# Nanobody design against a Streptomyces SH3 domain-containing protein

Target, an SH3 domain-containing protein from Streptomyces: MKLKKALVSITATTAALGGFTIGGATPASAAGYGCGSVGRNISDAVHKVVVGDMLNGPSASCRQTRSVASGTTFYAWCGVYNKHGNLWVYGRTSDDSTGWIYSQDLTKESGSVKIC

Starting nanobody, numbered sequentially: EVQLLESGGGEVQPGGSLRLSCAASGFTVSSDTMSWYRQAPGKQREWVSTITSDGTTNYAESVKGRFTISRDNAKNTLYLQMSSLRAEDTAVYYCARRLSRGRPSLSPEGLYVWGQGTLVTVKP

Co-folded model of the target and the binder:
């Protein structure tokens, strides 16, 4: 991922009003993640769903694959800053559905989410 | 064009109550998911409560049983009834609208609209 890391010098200074950011100056892996893409299970973070629009990719323009009830536990595996600078999180609901949820539609319970 | 205007904040004693209001304009408050968030000094903003368009409510664990979210569609206003207030409830409280994804012409990533906030201070 050497070239992608060099391209991610654009700062995503935390203004995330949903209560979490991906920590540090970790580069985003945006180039490999479009609609239809899947992330990686590399974090042990637990979140709760505030708004359950689960999509097939890390952008509001991607297709919604599931409507997840507010309050559902979401196991957050990795995150991506998309081309708009918005953080999207890939993971699994407690009923084993996987997909992408916008970071502000989640609230952190425990753990930290790594970049995909 | 869309405005969210919070009011009802102030100073209160521990154990006291306040009702926050969020007057909405430019949209119907029942058409989208509406939430309350709060931000204490030096902390990240945290979620407090949500009411979905169908009326389902959810609360952060720290406020369950003490806070009630509601809305009045005739007045186009969102409320947060807070009771049994504690020092850790001191924060600026924000009303937030989460736009439905299927809406045309909005910025693809501009899903949230925020109010300016109202300060709640719980004094010893």
């Amino acid at each position: 991922m050497k070239l992608k890391k060099a391209l991610v010098s654009i700062t995503a200074t935390t203004a995330a009003l949903g209560g979490f950011t991906i920590g540090g100056a970790t580069p985003a892996s945006a180039a490999g993640y479009g609609c239809g893409s899947v992330g990686r299970n590399i974090s042990d973070a637990v979140h709760k769903v505030v708004v359950g629009d689960m999509l097939n990719g890390p952008s509001a323009s991607c297709r919604q694959t599931r409507s997840v009830a507010s309050g559902t536990t979401f196991y957050a595996w990795c995150g991506v800053y998309n081309k708009h600078g918005n953080l999207w999180v890939y993971g699994r609901t407690s009923d084993d559905s996987t997909g992408w949820i916008y970071s502000q539609d989640l609230t952190k319970e425990s753990g930290s989410v790594k970049i995909c | 064009e869309v405005q969210l205007l919070e009011s009802g904040g102030g100073e209160v004693q521990p154990g006291g109550s306040l009702r926050l209001s969020c007057a909405a304009s430019g949209f119907t408050v029942s058409s989208d998911t509406m939430s309350w968030y709060r931000q204490a000094p030096g902390k990240q903003r945290e979620w407090v409560s949500t009411i979905t368009s169908d009326g389902t409510t959810n609360y952060a664990e720290s406020v369950k049983g003490r806070f009630t979210i509601s809305r009045d569609n005739a007045k186009n206003t969102l409320y947060l009834q807070m009771s049994s207030l504690r020092a850790e409830d001191t924060a600026v409280y924000y009303c937030a609208r989460r736009l439905s994804r299927g809406r045309p012409s909005l910025s693809p990533e501009g899903l949230y609209v925020w109010g300016q906030g109202t300060l709640v201070t719980v004094k010893p």

All structures and binding effects here were predicted by computation, not measured.

## CDR3 and CDR2

The first trial put glycine in place of Leu106 in the binder's CDR3 and was predicted to be harmful. Neither residue made a lasting contact with the target, so the contacts did not explain the loss. The starting design remained the template, the best design so far and the basis for the next trial.

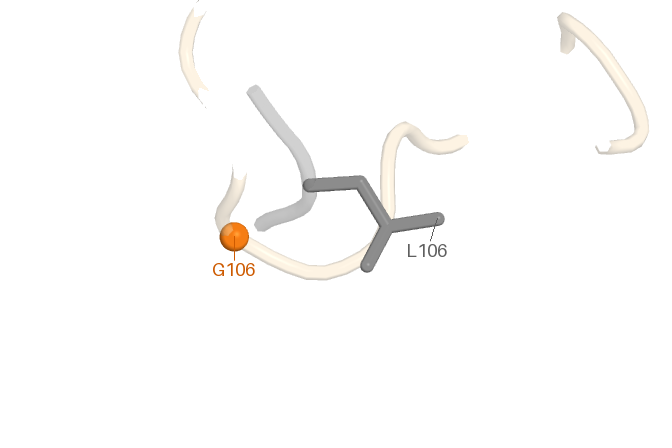
Glycine (orange) in place of Leu106 (gray), with no target residue (blue elsewhere) near enough to draw. Only one of the repeated predictions is pictured each time, with dashes for its possible hydrogen bonds; the text follows the consensus of the predictions, so the two can differ.

With lysine in place of Arg98, also in CDR3, the binder was predicted to bind far more weakly. Arginine had rested against target Val51 and formed salt bridges with target Asp53 and Asp105, whereas the variant could not be placed reliably. Positive charge alone was apparently insufficient.

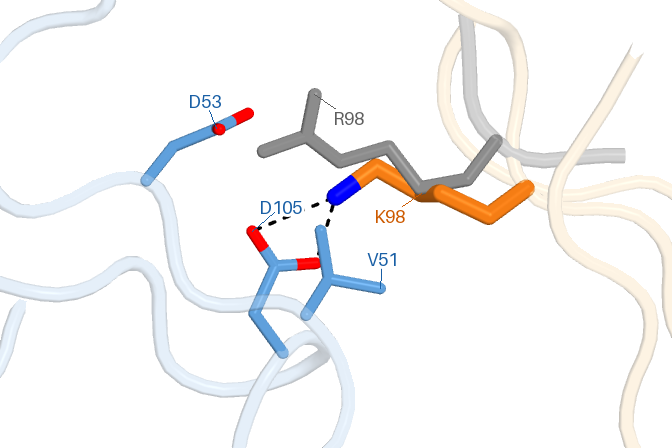
Lysine in place of Arg98, with target Val51, Asp53 and Asp105.

Histidine in place of Arg98 was expected to hurt greatly, and it too left the binding arrangement uncertain. Shorter and mostly uncharged, histidine was probably ill suited to linking two aspartates.

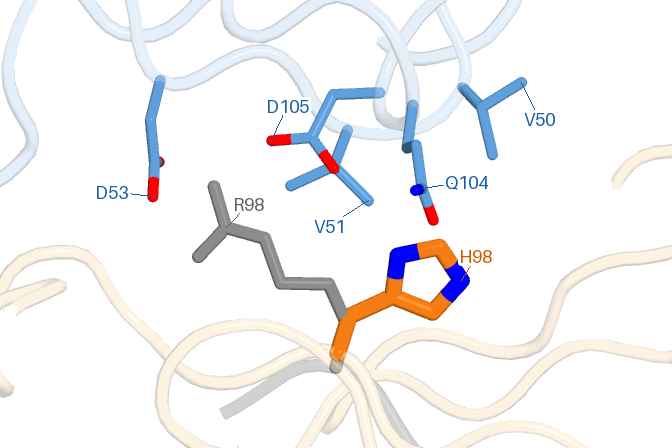
Histidine in place of Arg98, near target Val51, Asp53 and Asp105.

In CDR2, histidine in place of Asn58 was predicted to be neutral. Asparagine had hydrogen-bonded to both the backbone and side chain of target Ser70, while histidine simply lay against that residue. Those bonds seemed dispensable, but the template kept asparagine.

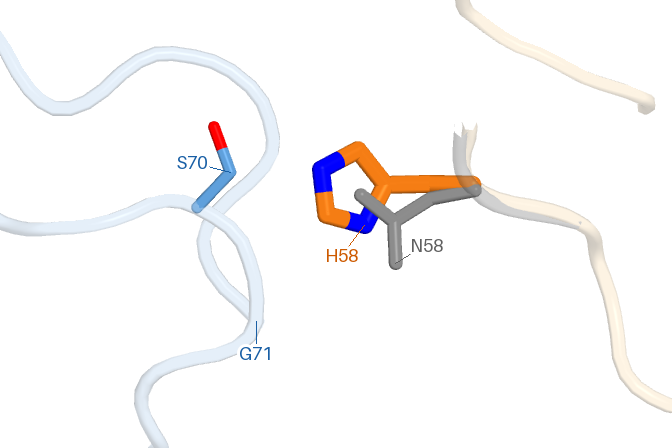
Histidine in place of Asn58, beside target Ser70 and Gly71.

Arginine in place of Tyr112, in CDR3, made the modelled interaction weaker. Tyrosine had packed against target Tyr102 and Gln104, with hydrogen bonds to the Gln104 backbone and to Asp105. The variant had no dependable placement, suggesting that a flexible cation could not replace the ring and its hydroxyl, even beside an aspartate.

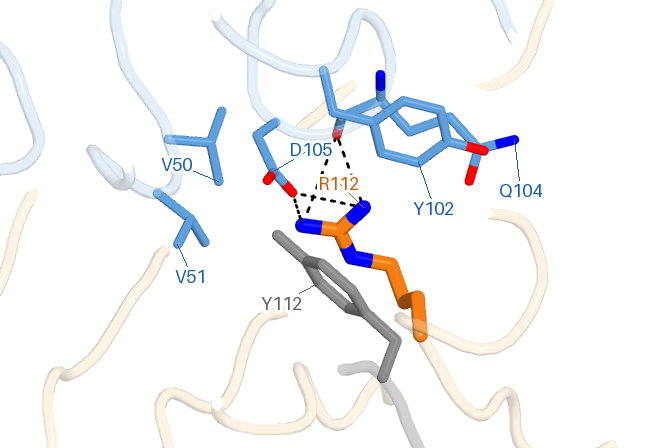
Arginine in place of Tyr112, with target Tyr102, Gln104 and Asp105.

The next trial combined serine in place of Thr50, lysine in place of Pro108 and lysine in place of Tyr112, and was predicted to be strongly deleterious. Thr50 in CDR2 had touched target Val50, and Pro108 in CDR3 had only grazed target Ala60. No trustworthy complex emerged. Losing Tyr112 was a plausible cause, but the mutations were not separated.

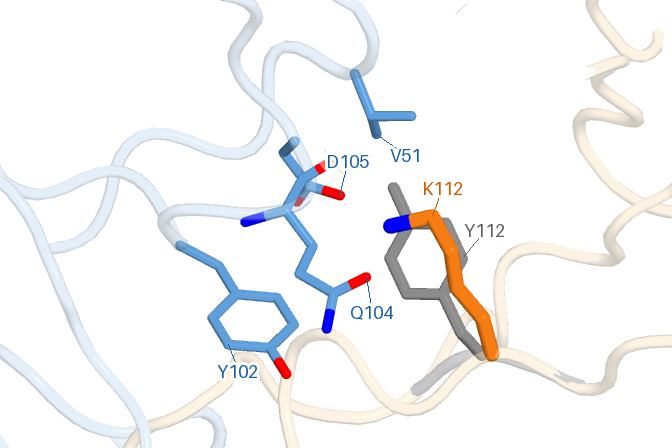
Lysine in place of Tyr112, with target Val51, Tyr102, Gln104 and Asp105.

## Across the three CDR loops

Isoleucine in place of Thr33, proline in place of Leu99 and arginine in place of Gly102 were together predicted to be beneficial. In CDR1, Ile33 kept threonine's contact with target Val51. In CDR3, position 99 still had no regular partner, but Arg102, unlike glycine, reached target Asp53 and Leu55 and hydrogen-bonded to the backbone of target Ala60.

The added reach or the more hydrophobic partner for Val51 may have outweighed two lost contacts, binder Thr50 with target Val50 and binder Leu111 with target Tyr102. No single mutation could be credited, and all three entered the template.

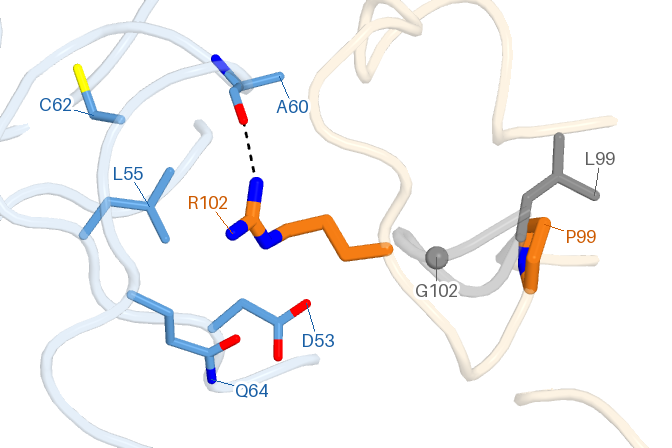
Arginine in place of Gly102 and proline in place of Leu99, with target Asp53, Leu55 and Ala60.

Valine in place of Pro108 was predicted to be harmless, without improving on the template. Proline had only brushed target Asn86 and valine made no persistent contact, so there was probably little to lose. Proline stayed.

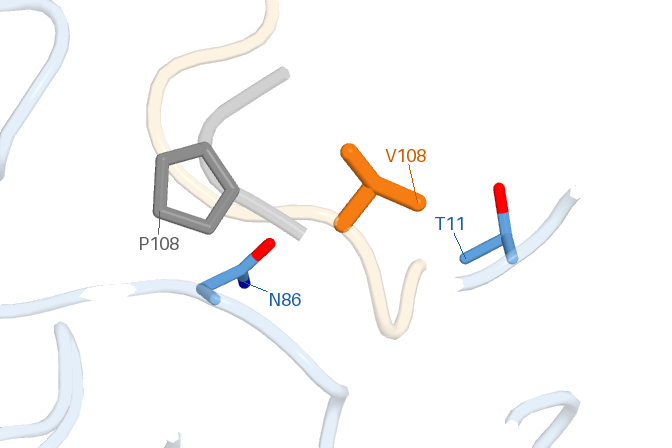
Valine in place of Pro108, with target Thr11 and Asn86.

A variant with phenylalanine in place of Arg98, alanine in place of Pro108 and arginine in place of Tyr112 was predicted to bind much more weakly. Its position on the target was unresolved. Both residues that had bonded to target Asp105 were gone, a likely explanation, though their shares could not be told apart.

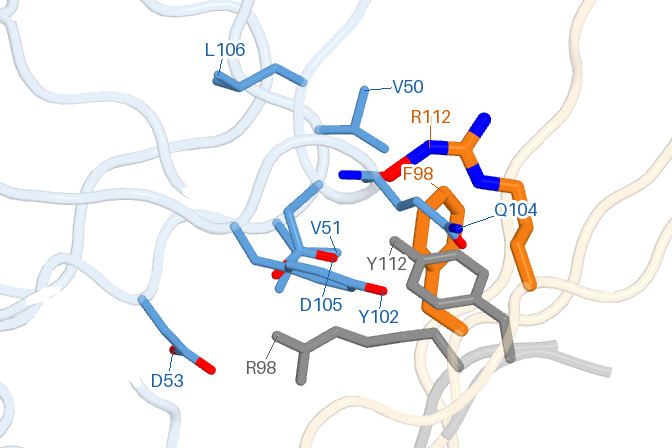
Arginine in place of Tyr112 and phenylalanine in place of Arg98, with target Asp53, Gln104 and Asp105.

With tyrosine in place of Ile33, phenylalanine in place of Tyr59 and phenylalanine in place of Tyr112, the modelled interaction became far weaker. Tyr33 still met target Val51, and position 59 in CDR2 had no stable contact before or after. Phe112 lay against target Gln104 but lost the hydrogen bonds to its backbone and to Asp105. The missing hydroxyl was a suspect, though this trial did not isolate it.

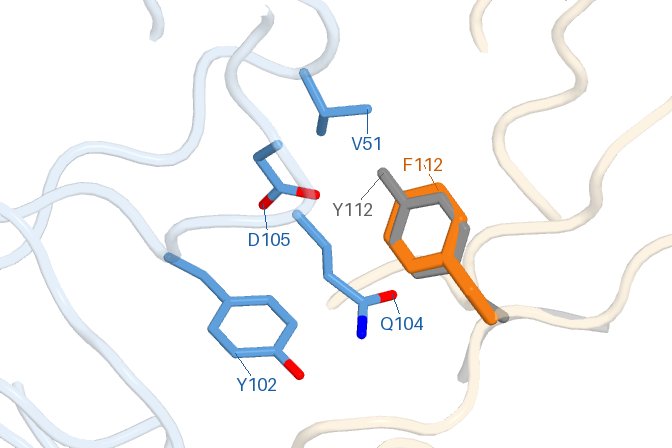
Phenylalanine in place of Tyr112, with target Tyr102, Gln104 and Asp105.

Isoleucine in place of Thr50, in CDR2, was expected to help. Threonine had only skimmed target Val50 and Ser70 in this template, whereas isoleucine packed against Val50. A larger, nonpolar side chain presumably suited the valine better, and the mutation was carried forward.

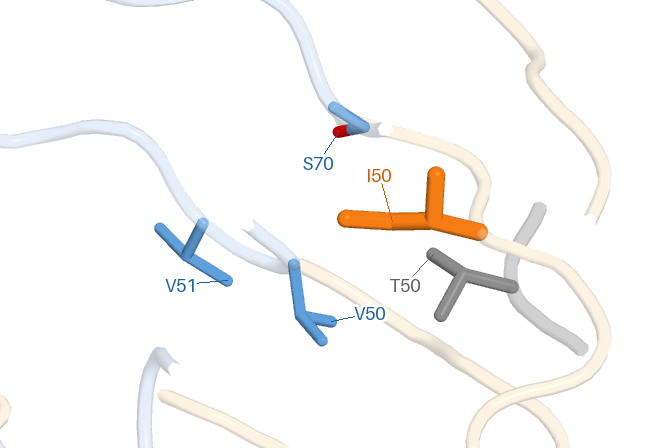
Isoleucine in place of Thr50, with target Val50, Val51 and Ser70.

## CDR3 and CDR1

Lysine in place of Arg98, tried on the updated template, was again predicted to be very harmful. This time lysine retained the contact with target Val51 and both salt bridges, but the binder shifted. Its Leu111 gained target Tyr102, while its Trp47 lost target Ser70 and its Glu109 lost target Trp88. Arginine's broad guanidinium group may have joined the aspartates in a geometry that lysine could not match.

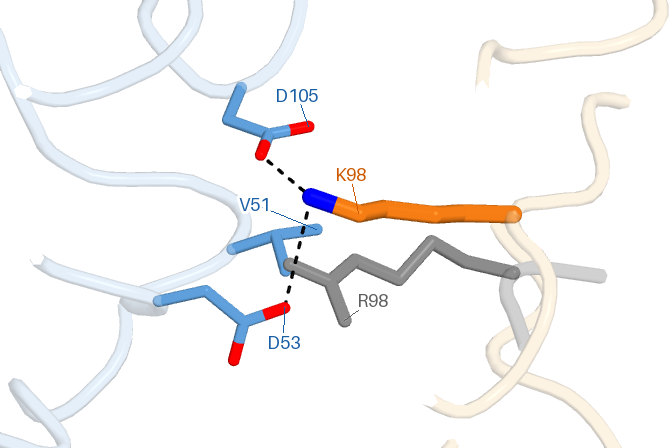
Lysine in place of Arg98, beside target Val51, Asp53 and Asp105.

Alanine in place of Glu109, in CDR3, weakened the modelled interaction. Glutamate had hydrogen-bonded to the target's Asn82, Asn86, Trp88 and Ala60 backbone, and had also touched its Tyr102. Alanine maintained none of this. The binder moved, its Arg102 engaging target Asp53, Leu55 and Gln64 as its Arg101 let go of Asp53, Leu55 and Ala60. That exchange apparently did not repay the lost polar network.

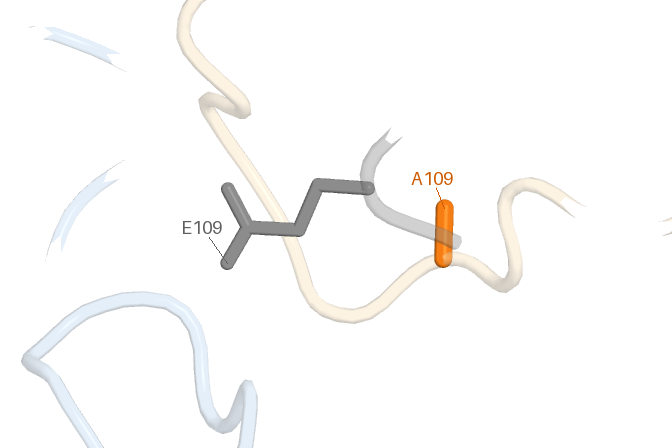
Alanine in place of Glu109, with no target residue near enough to draw.

Phenylalanine in place of Tyr112, now alone, was predicted to be strongly deleterious. The ring still met target Gln104, but the hydrogen bonds and the packing against target Tyr102 disappeared, while binder Tyr37 gained a contact with target Val50. Since only a hydroxyl had been removed, its bonds to the target's Gln104 backbone and Asp105 were probably central.

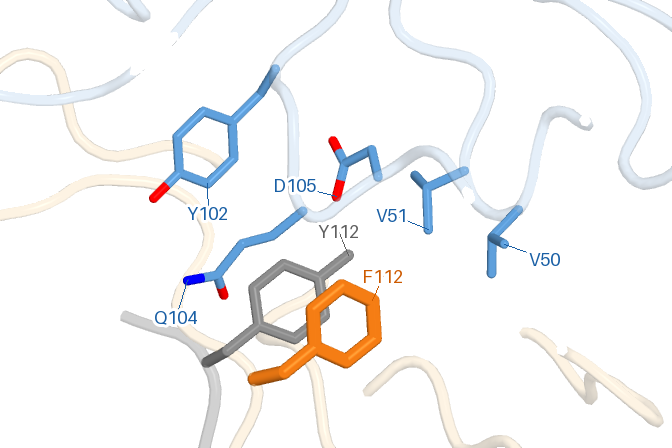
Phenylalanine in place of Tyr112, near target Val50, Tyr102, Gln104 and Asp105.

Glycine in place of Arg98, aspartate in place of Ser107 and tryptophan in place of Tyr112 were together expected to hurt severely. No reliable arrangement was found for this CDR3 variant. Ser107 had scarcely reached target Ala60, so the loss of the arginine and tyrosine seemed the likelier cause.

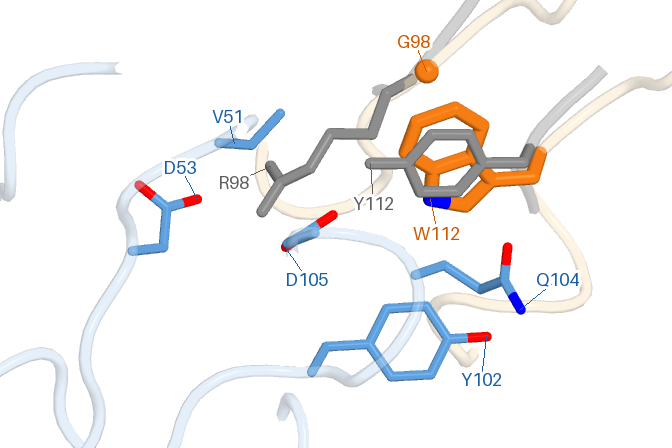
Tryptophan in place of Tyr112 and glycine in place of Arg98, with target Asp53, Gln104 and Asp105.

Another trial put isoleucine in place of Val29, tyrosine in place of Arg101 and lysine in place of Gly110, and the variant was predicted to bind more weakly. Position 29 in CDR1 had no consistent contact either way. In CDR3, Tyr101 packed against target Asp53, Leu55, Ala60 and Trp88 but lacked arginine's hydrogen bonds to the backbone of target Ala60 and Cys62.

Lys110 lost glycine's backbone hydrogen bond to target Tyr102, and binder Glu109 shed some contacts, although binder Leu111 gained one with Tyr102. Extra packing may have been a poor trade for hydrogen bonds, but no one mutation could be blamed.

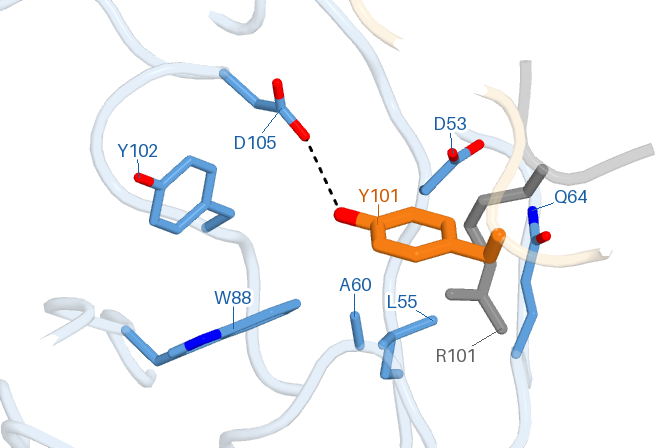
Tyrosine in place of Arg101, with target Asp53, Leu55, Ala60 and Trp88.

With isoleucine in place of Ser35, in CDR1, the binder was predicted to bind more tightly. Serine had lacked a regular partner, whereas isoleucine reached target Val50. In the binder's framework, Tyr37 also met that valine, and Trp47 exchanged target Thr107 for Lys48. Fuller hydrophobic enclosure of the valine was the likely benefit, and the mutation was kept.

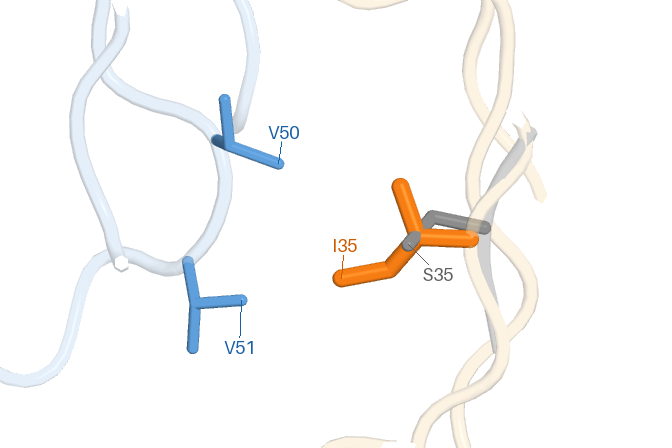
Isoleucine in place of Ser35, with target Val50 and Val51.

## The whole interface

The best design carried isoleucine in place of Thr33, Ser35 and Thr50, proline in place of Leu99 and arginine in place of Gly102. It was predicted to bind far more tightly than the starting nanobody, through a confidently modelled interface.

Final sequence: EVQLLESGGGEVQPGGSLRLSCAASGFTVSSDIMIWYRQAPGKQREWVSIITSDGTTNYAESVKGRFTISRDNAKNTLYLQMSSLRAEDTAVYYCARRPSRRRPSLSPEGLYVWGQGTLVTVKP

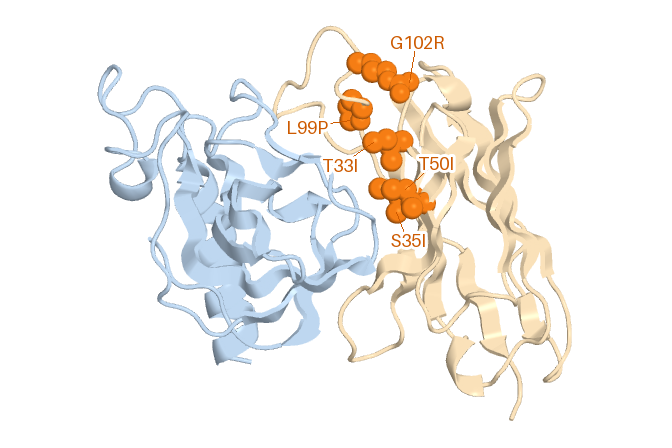
The final complex, with the target pale blue, the binder pale orange and the mutated side chains as orange spheres.

The predictions favored two CDR3 anchors: arginine at 98, bridging target Asp53 and Asp105, and tyrosine at 112, hydrogen-bonding to the target's Gln104 backbone and Asp105. They argued against even conservative replacements such as lysine and phenylalanine, respectively. They also favored glutamate over alanine at 109 and, less certainly, keeping Arg101 and Gly110, which were changed only in combination. Binder positions 58 and 108 tolerated the single mutations tried.

Around target Val50 and Val51, the predictions favored hydrophobic side chains over small polar ones: isoleucine at binder positions 35 and 50, and possibly 33, alongside framework Tyr37 and Trp47. Binder Ile50, Arg102 and Glu109 showed no firm contacts in the final model, so their exact roles remained uncertain. Overall, the preferred binder surrounded the target's valines with nonpolar groups and left Arg98 and Tyr112 intact.